A tryptophan in a loop of the target, the UPF0102 protein Hhal_2103 from Gammaproteobacteria, sits at the centre of the site facing this antibody Fv. Every structure and outcome described here is computed, and none has been measured.

Target sequence: MMAPQTTRNDPRQRGQEAEERARAYLEGQGLQTLARNFRTRRGEIDLIMADGGVTVFVEVRRRSHPGYGGATASVDRRKRQRLSRAASAWLARHPGWARFDVVATDGHEVHWVRDAFREES

Starting design: VH: QVQLQQSGPRLVRPSQTLSLTCAISGDSITGENQAWSWIRQSPSRGLEWLGRTLNSLLWANDYAVSVKSRITVNPDTSRNQFTLQLNSVTPEDTALYYCAREKRVSPFFRGSYLDYWGQGTLVTVSS VL: QSALTQPASVSGSPGQSITISCTGTSSDVGYLGYVNWYQQHPDKAPKVLLYEDSKRPSGVSSRFSGSKSGNTASLTISGLQAEDQADYHCSSLDSSDRVVFGGGTKLTVL

Structure prediction before any mutation:
Amino acid sequence: MMAPQTTRNDPRQRGQEAEERARAYLEGQGLQTLARNFRTRRGEIDLIMADGGVTVFVEVRRRSHPGYGGATASVDRRKRQRLSRAASAWLARHPGWARFDVVATDGHEVHWVRDAFREES
Amino acid sequence: QVQLQQSGPRLVRPSQTLSLTCAISGDSITGENQAWSWIRQSPSRGLEWLGRTLNSLLWANDYAVSVKSRITVNPDTSRNQFTLQLNSVTPEDTALYYCAREKRVSPFFRGSYLDYWGQGTLVTVSS
Amino acid sequence: QSALTQPASVSGSPGQSITISCTGTSSDVGYLGYVNWYQQHPDKAPKVLLYEDSKRPSGVSSRFSGSKSGNTASLTISGLQAEDQADYHCSSLDSSDRVVFGGGTKLTVL
């Protein structure tokens, strides 16, 4: 019978696998998952986690090359603004102290940057 | 007006526990836009943040690495106050101790600052 | 052994402008951080002058301004007055959200 239709080159599937790897890694570090793929009209947040009393908004990035620094060095200003707007929407219903983290993964290794960027208006 | 009033003993013997209380008026300790901090000041170390307590997803504490093994900061919501306990004190813990409100404009820590301070309590640790 | 570096002292004459520096890392003073400034007169608790690098709380004179370049923040006091003679402390959060202070700067008004 036919083999599974899904391949590793499917961009959506690779994105979902990266997010699950990041989520599992962060839970292994003691964080708790609050939500996944939180969407608003103004932006989307890949993962929302609790680190004790702090709400953590996580941007998950795929690394495509060795030495890629962009996933850990910067999230451009427009993306930070969209993330900040979505984060504010979450916090309106779930008040608390918060931060933004970035997780970069190539499907095998995970690089976690705490406090990766600050809120943008 | 927010006011922070400190109380507690001013002389503590070595190896004992230093305990201070900060009573809050004009604000609630349970507010989610602020945290409640202890700071000390000495000629040799300057200003040194010791720790905080805050009510977010749950009551949480953060402590300075230098005192983490000896410090506890506890909220007392029924009395609208918070306390500092510093165990096993030595003469190096002699300092002017302050409590402070850690205020923020947004929900993120990185925008926080200490906007109201208590009057200060000089605690001497000696035999 | 302050986490943030400030000059130990600065001086100026009435009417002049002076600047106090605060140097750290990208995570506390630089791009990722917010710097606060406190004024402390003798025998008084510190009082916040600036927060989030350059914002003034209500009641703080516009003579006090803040700026940041790279990993160095600056407090500028224009139109120096005798009552500005005090200790000045910078502060931020480190990468673990702990509060850190500079060593403090004594400002003398000549």

Binder residues are marked HC (heavy chain) or LC (light chain), and numbering runs sequentially along each chain. At the start, all three HC CDR loops gather around the tryptophan, target W97. CDR-H2 also lies against target G52 and G53, while CDR-H3 sets HC F108 among target F57, L91 and F100 and pairs HC R110 with target D115. Each variant is made from, and compared with, the best design so far, called the working design.

HC L57P/A60G is far less likely to bind, by the model. In CDR-H2, HC L57 rests against target A50 and shares a backbone hydrogen bond with target G53, which HC A60 only grazes. Proline restricts a backbone and glycine loosens it, so the pair may disturb the loop's shape. The variant cannot be placed reliably, and the starting design stays.

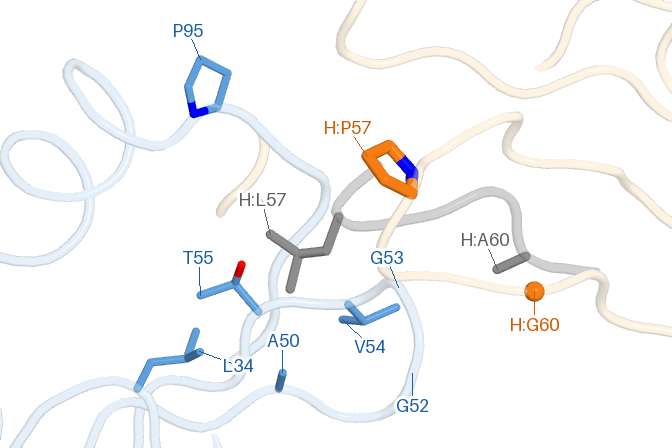
HC L57P/A60G laid onto the earlier pose near target A50, G52 and G53, with old side chains gray, new ones orange and target residues blue. These views use one predicted model apiece and draw its polar contacts as dashes; a bond that most other predictions lack is treated as absent in the text.

HC S56G/L57P/A60G is more likely to bind, by the model, and becomes the working design. The hydrogen bonds from HC S56 to the backbone of target G53 and W97 go, but HC P57 reaches target L34 and V54 as well as A50 and G53. HC N33 gains a backbone hydrogen bond to target W97. Only HC S56G separates this variant from the previous one, which suggests that glycine gives the loop the freedom or room to seat the proline on a nonpolar patch.

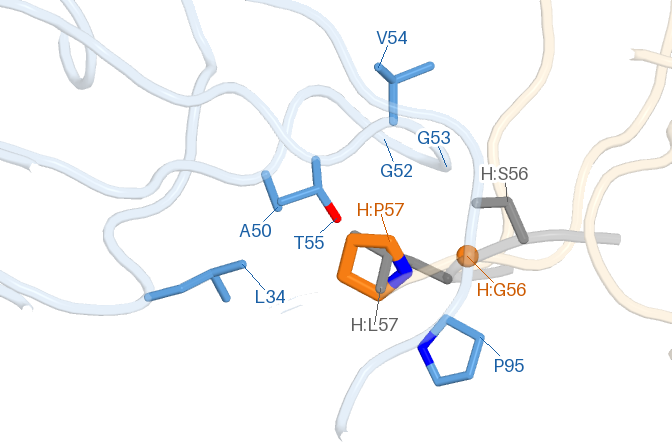
HC S56G/L57P beside target L34, A50, G53 and V54.

With HC G56R and LC D97E, predicted binding becomes far less likely. Arginine puts a long side chain where glycine skims target G53, and glutamate keeps the negative charge that LC D97 holds near target D115. Crowding in CDR-H2 is plausible, but there is no dependable complex to show it.

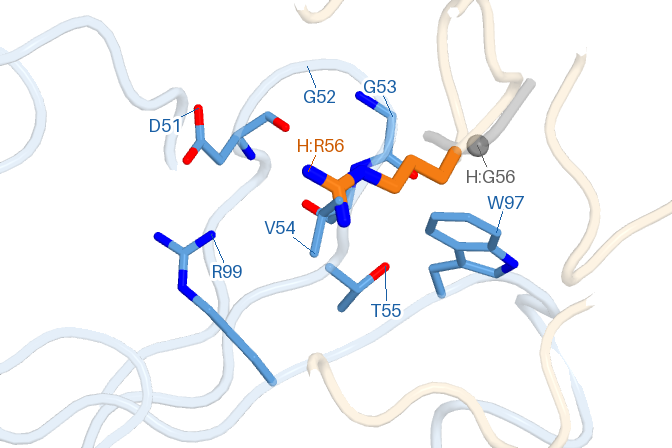
HC G56R laid onto the earlier pose near target G53, V54 and W97.

HC R52P/F108W is much less likely to bind, according to the model. HC R52 lies against target W97, and HC F108 fills a hollow lined by target F57, A87, L91 and F100. Tryptophan may be too large there, or proline may distort the base of CDR-H2. The new contacts are too uncertain to decide.

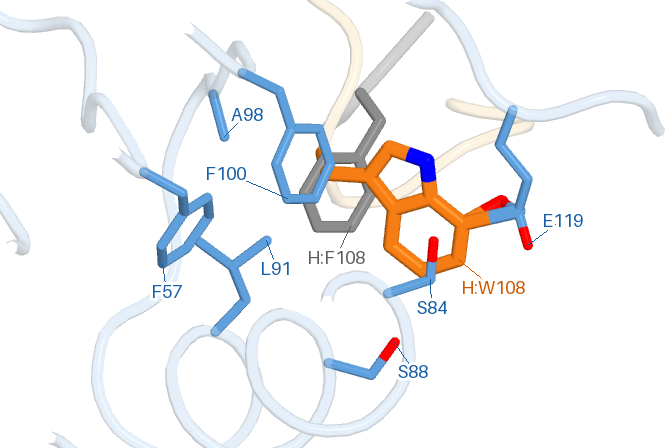
HC F108W among target F57, L91, A98 and F100.

Combining HC R104G with LC Y31F sharply lowers the modelled chance of binding, and no reliable arrangement emerges. Glycine removes a CDR-H3 arginine that leans on target W97, a pairing that suits a positive charge and an aromatic ring. LC Y31 contacts target R118 through a backbone hydrogen bond that need not depend on its hydroxyl, so the lost arginine seems the likelier cause, though it is not tested alone.

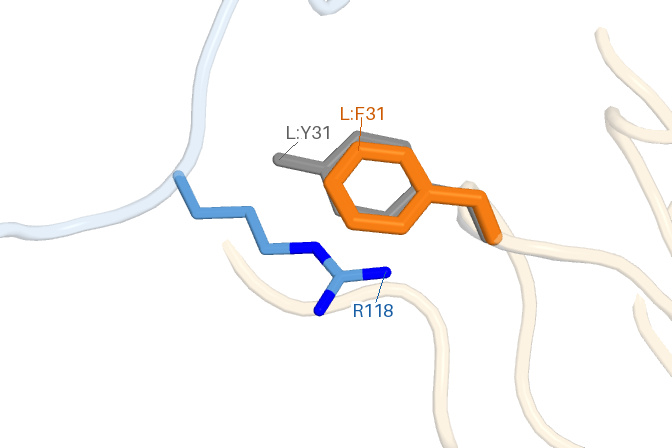
LC Y31F laid onto the earlier pose beside target R118.

HC L54F/V105R raises the modelled chance of binding, and both substitutions are carried forward. HC F54 keeps leucine's contacts with target G53 and W97 and adds target V54, as a broad ring might on a nonpolar surface. HC R105 brushes target S121, where valine had no lasting contact. Elsewhere, HC F108 gains target R99 and HC R110 leans toward target R118, while HC N33 and E102 loosen their contacts with target W97. The ring is an appealing explanation, but the gain belongs to the pair.

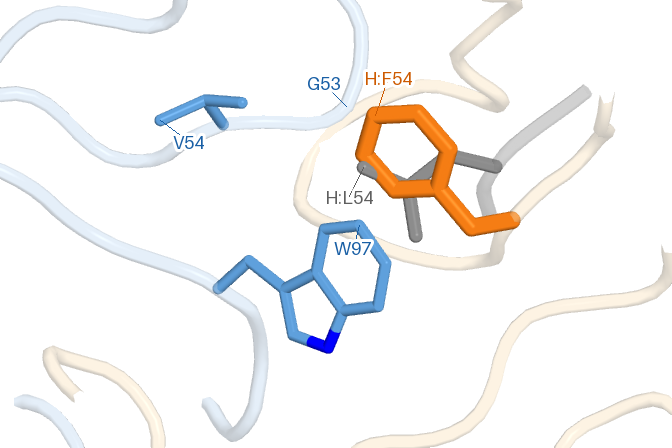
HC L54F with target G53, V54 and W97.

The model finds HC A35G/N55L more likely to bind, making it the working design. In CDR-H1, HC A35 sits against target W97, which the glycine only just reaches. HC L55 grazes target G53 and G96 much as asparagine does. A close approach between the positive charges of HC R110 and target R118 disappears, which may help, but contacts at the substituted positions do not explain the gain.

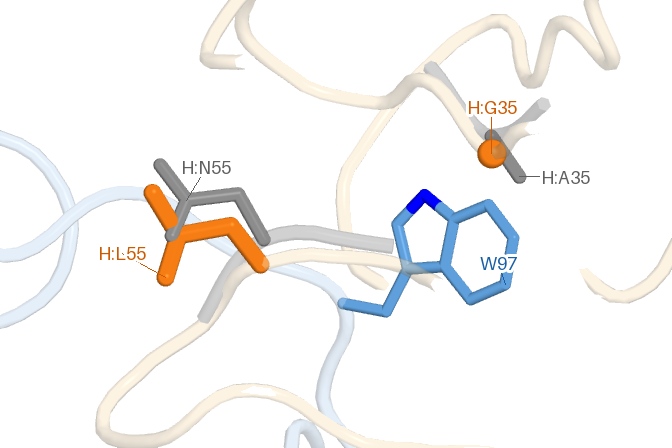
HC A35G/N55L near target W97.

HC R52L/P57Y/L58H leaves the design far less likely to bind in the model, with no trustworthy placement. The old residues span much of the site: HC R52 meets target W97, HC P57 nestles among target L34, A50 and V54, and HC L58 shares a backbone hydrogen bond with target G52. Tyrosine may not fit where the compact proline sits, although any of the three could be responsible.

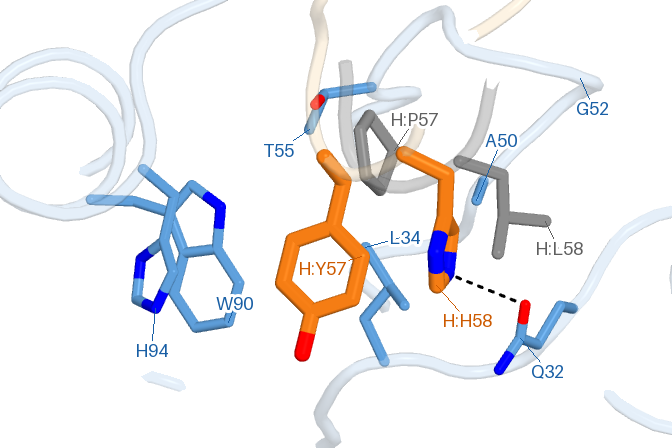
HC P57Y/L58H near target L34, A50, G52 and T55.

For HC L55N/R110D, binding is predicted to be far less likely. HC D110 trades arginine's salt bridge with target D115 for one with target R118, and LC L32 loses its backbone hydrogen bond to that same residue. The restored HC N55 makes only glancing contact with target G96. The salt bridges may not be interchangeable, but this variant also undoes part of an accepted pair.

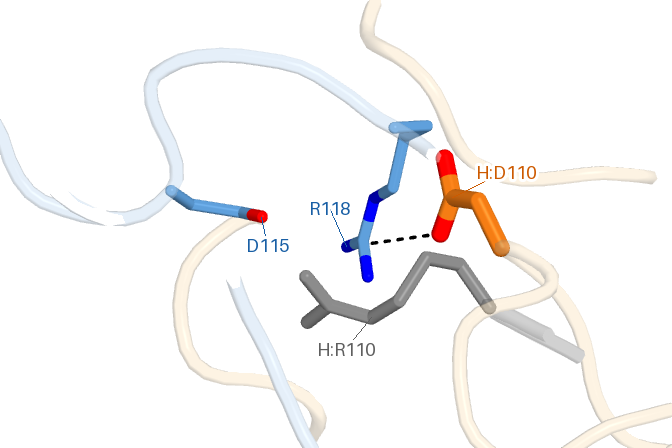
HC R110D with target D115 and R118.

HC S106N/F108I with LC L32W is about as likely to bind as the working design, by the model, and is not kept. Isoleucine retains target A87, L91 and F100 but gives up the ring's contacts with target F57, A98, R99 and E119. The backbone bond from HC L58 to target G52 also goes. In return, HC N106 hydrogen-bonds to target E119, HC R105 forms a salt bridge with it, and LC W32 lies against target R118. Gains at the rim may offset a less completely filled hollow.

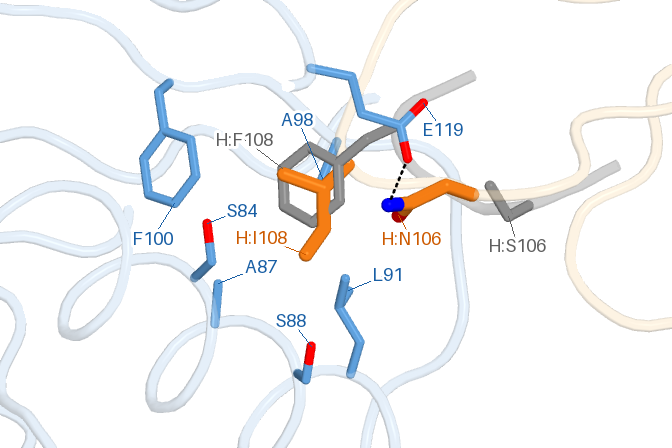
HC S106N/F108I near target A87, L91, F100 and E119.

Pairing HC G56S with LC L32Q makes binding much less likely in the model and leaves the complex uncertain. HC G56 passes close to target G53, P95 and G96, and LC L32 has a backbone hydrogen bond to target R118. Serine next to HC P57 recreates the combination in the first variant, again suggesting that this loop needs glycine, though glutamine may contribute.

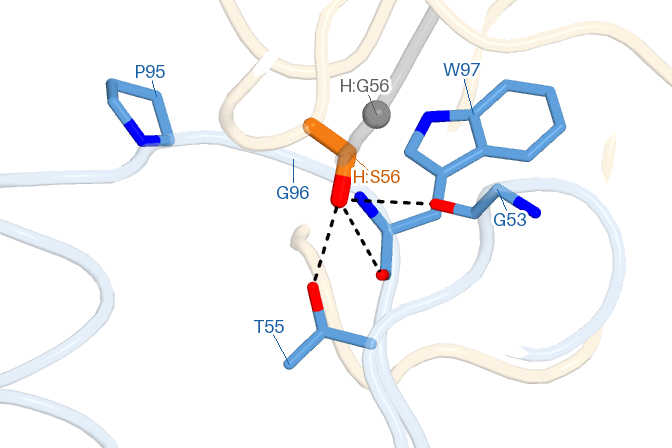
HC G56S beside target G53, P95, G96 and W97.

The predicted likelihood of binding for HC P57G/W59G/G60S drops steeply. Glycine removes the proline ring from the patch around target L34 and A50, while HC W59 and G60 only skim target G52 and G53. The model cannot settle on a placement, perhaps because the loop loses both nonpolar surface and stiffness.

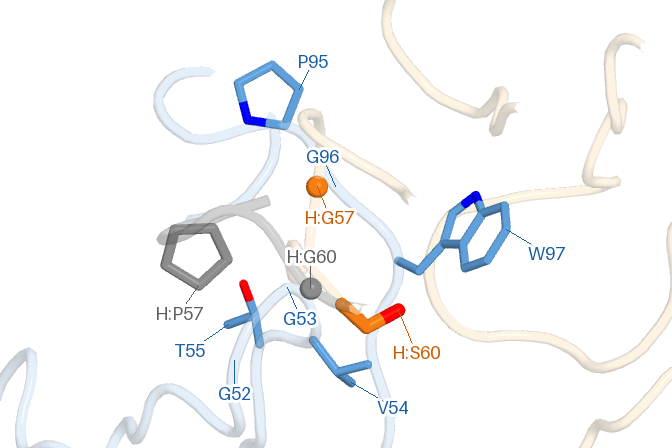
HC P57G/G60S laid onto the earlier pose near target G52, G53, V54 and T55.

HC R52F/E102I/F108L comes out far less likely to bind, by the model. HC F52 still meets target W97, and HC I102 stays as marginal there as glutamate. HC L108, however, falls short of target F57 and A87. HC P57 also loses target V54, HC L58 loses target G52, and like charges approach target D115 and R118. The cost appears to be spread across the interface.

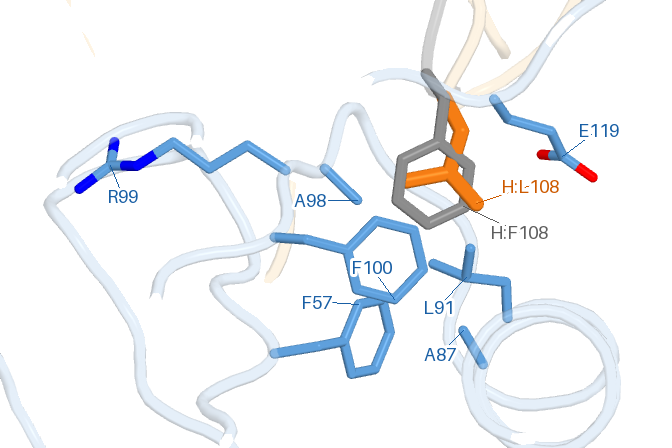
HC F108L among target F57, A87, L91 and F100.

With HC L58F/W59F/S106G, the model judges binding much less likely. HC L58 normally lies on target G52 and bonds to its backbone, whereas HC W59 and S106 touch the target only lightly. Changed bulk in CDR-H2 or extra flexibility in CDR-H3 could be at fault, but without a credible complex the cause stays open.

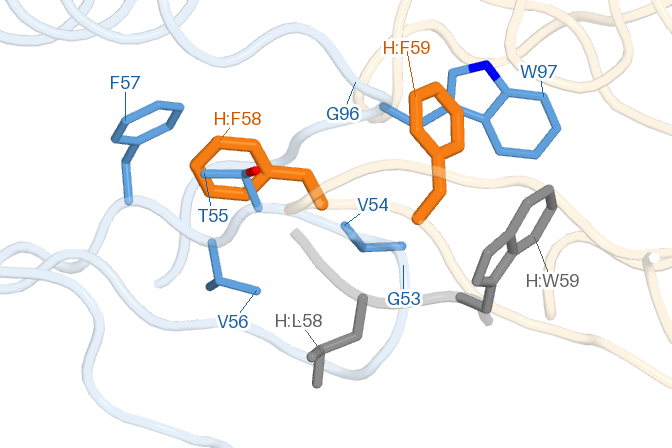
HC L58F/W59F laid onto the earlier pose near target G53, V54 and T55.

HC E32K/F54L is less likely to bind, by the model. HC K32 in CDR-H1 rests on target P95 just as glutamate does, despite the reversed charge. HC L54 keeps target G53 and W97 but loses target V54, and renewed contacts from HC N33 and E102 to target W97 do not appear to compensate. This fits a preference for phenylalanine, although the lysine's effect is not separated out.

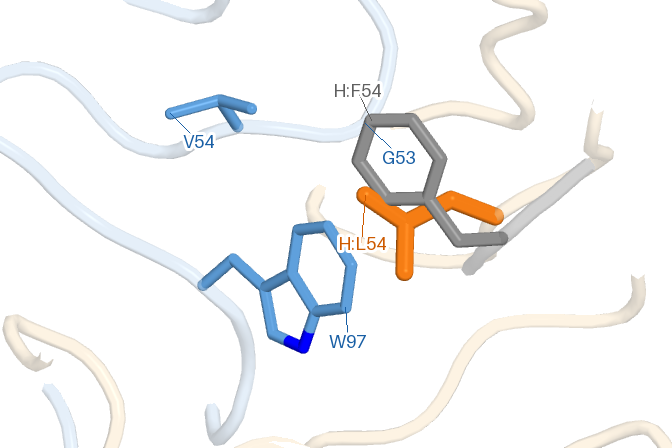
HC F54L with target G53, V54 and W97.

HC N33P/F54Y/G56L greatly reduces the computed chance of binding, and the antibody sits differently on the target. HC P33 loses asparagine's light touch on target G96 and W97, and HC Y54 keeps none of phenylalanine's contacts. HC L56 now lies against target W97. Leucine's bulk, tyrosine's hydroxyl or proline's rigidity could each displace the loops.

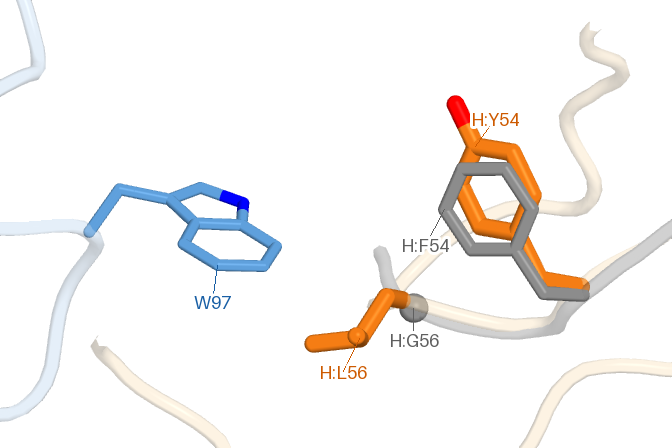
HC F54Y/G56L near target W97, with the old binder laid onto the new pose.

HC E32K/G56A is, by the model, far less likely to bind and has no reliable placement. HC E32 contacts target P95, and HC G56 skirts target G53, P95 and G96. The same lysine appears earlier in a variant with a milder loss, so even a methyl group at HC position 56 may be too much.

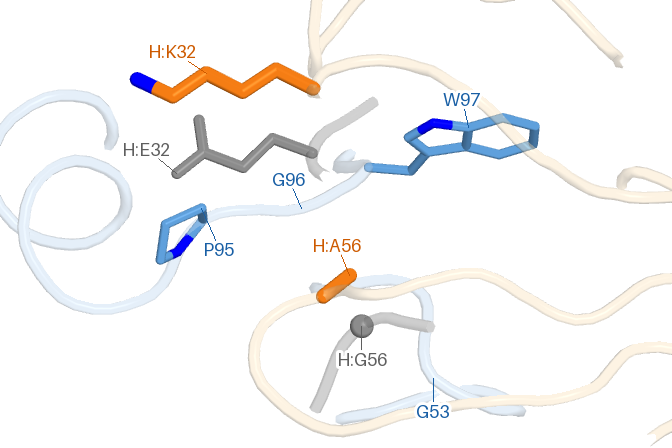
HC E32K/G56A near target G53, P95, G96 and W97.

The best design overall is the one completed by HC A35G/N55L. It carries HC A35G/L54F/N55L/S56G/L57P/A60G/V105R with an unchanged LC. By the model, it is far more likely to bind than the start, and its interface is predicted with confidence.

Final design: VH: QVQLQQSGPRLVRPSQTLSLTCAISGDSITGENQGWSWIRQSPSRGLEWLGRTFLGPLWGNDYAVSVKSRITVNPDTSRNQFTLQLNSVTPEDTALYYCAREKRRSPFFRGSYLDYWGQGTLVTVSS VL: QSALTQPASVSGSPGQSITISCTGTSSDVGYLGYVNWYQQHPDKAPKVLLYEDSKRPSGVSSRFSGSKSGNTASLTISGLQAEDQADYHCSSLDSSDRVVFGGGTKLTVL

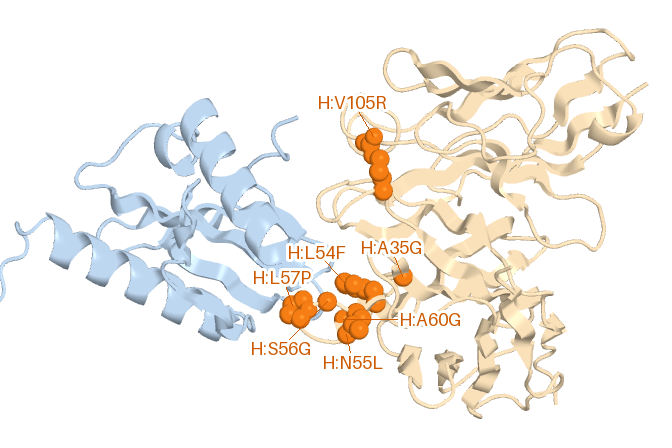
The whole final complex, with the target pale blue, the binder pale orange and side chains that differ from the start as orange spheres.

The predictions favor a binder that surrounds target W97 with HC R52, F54 and R104, the phenylalanine also reaching target V54. In CDR-H2 they favor glycine at HC 56 followed by a compact proline against target L34 and A50, with the HC L58 backbone bonded to target G52. In CDR-H3, HC P107 bonds to the backbone of target A98, HC F108 fills the hollow by target F57, L91 and F100, and HC R110 supplies a positive charge for target D115. HC E32 at target P95 and LC L32 at target R118 complete the edges.

The clearest thing to avoid, in these predictions, is a side chain at HC 56 next to the proline. Variants that replace HC P57 or the arginines at target W97, or reverse the charge at HC 110, also fare poorly. At HC 108, tryptophan and leucine appear only in disfavored variants, and isoleucine breaks even alongside new rim contacts. Because every variant carries several substitutions, most of these preferences remain inferences about combinations.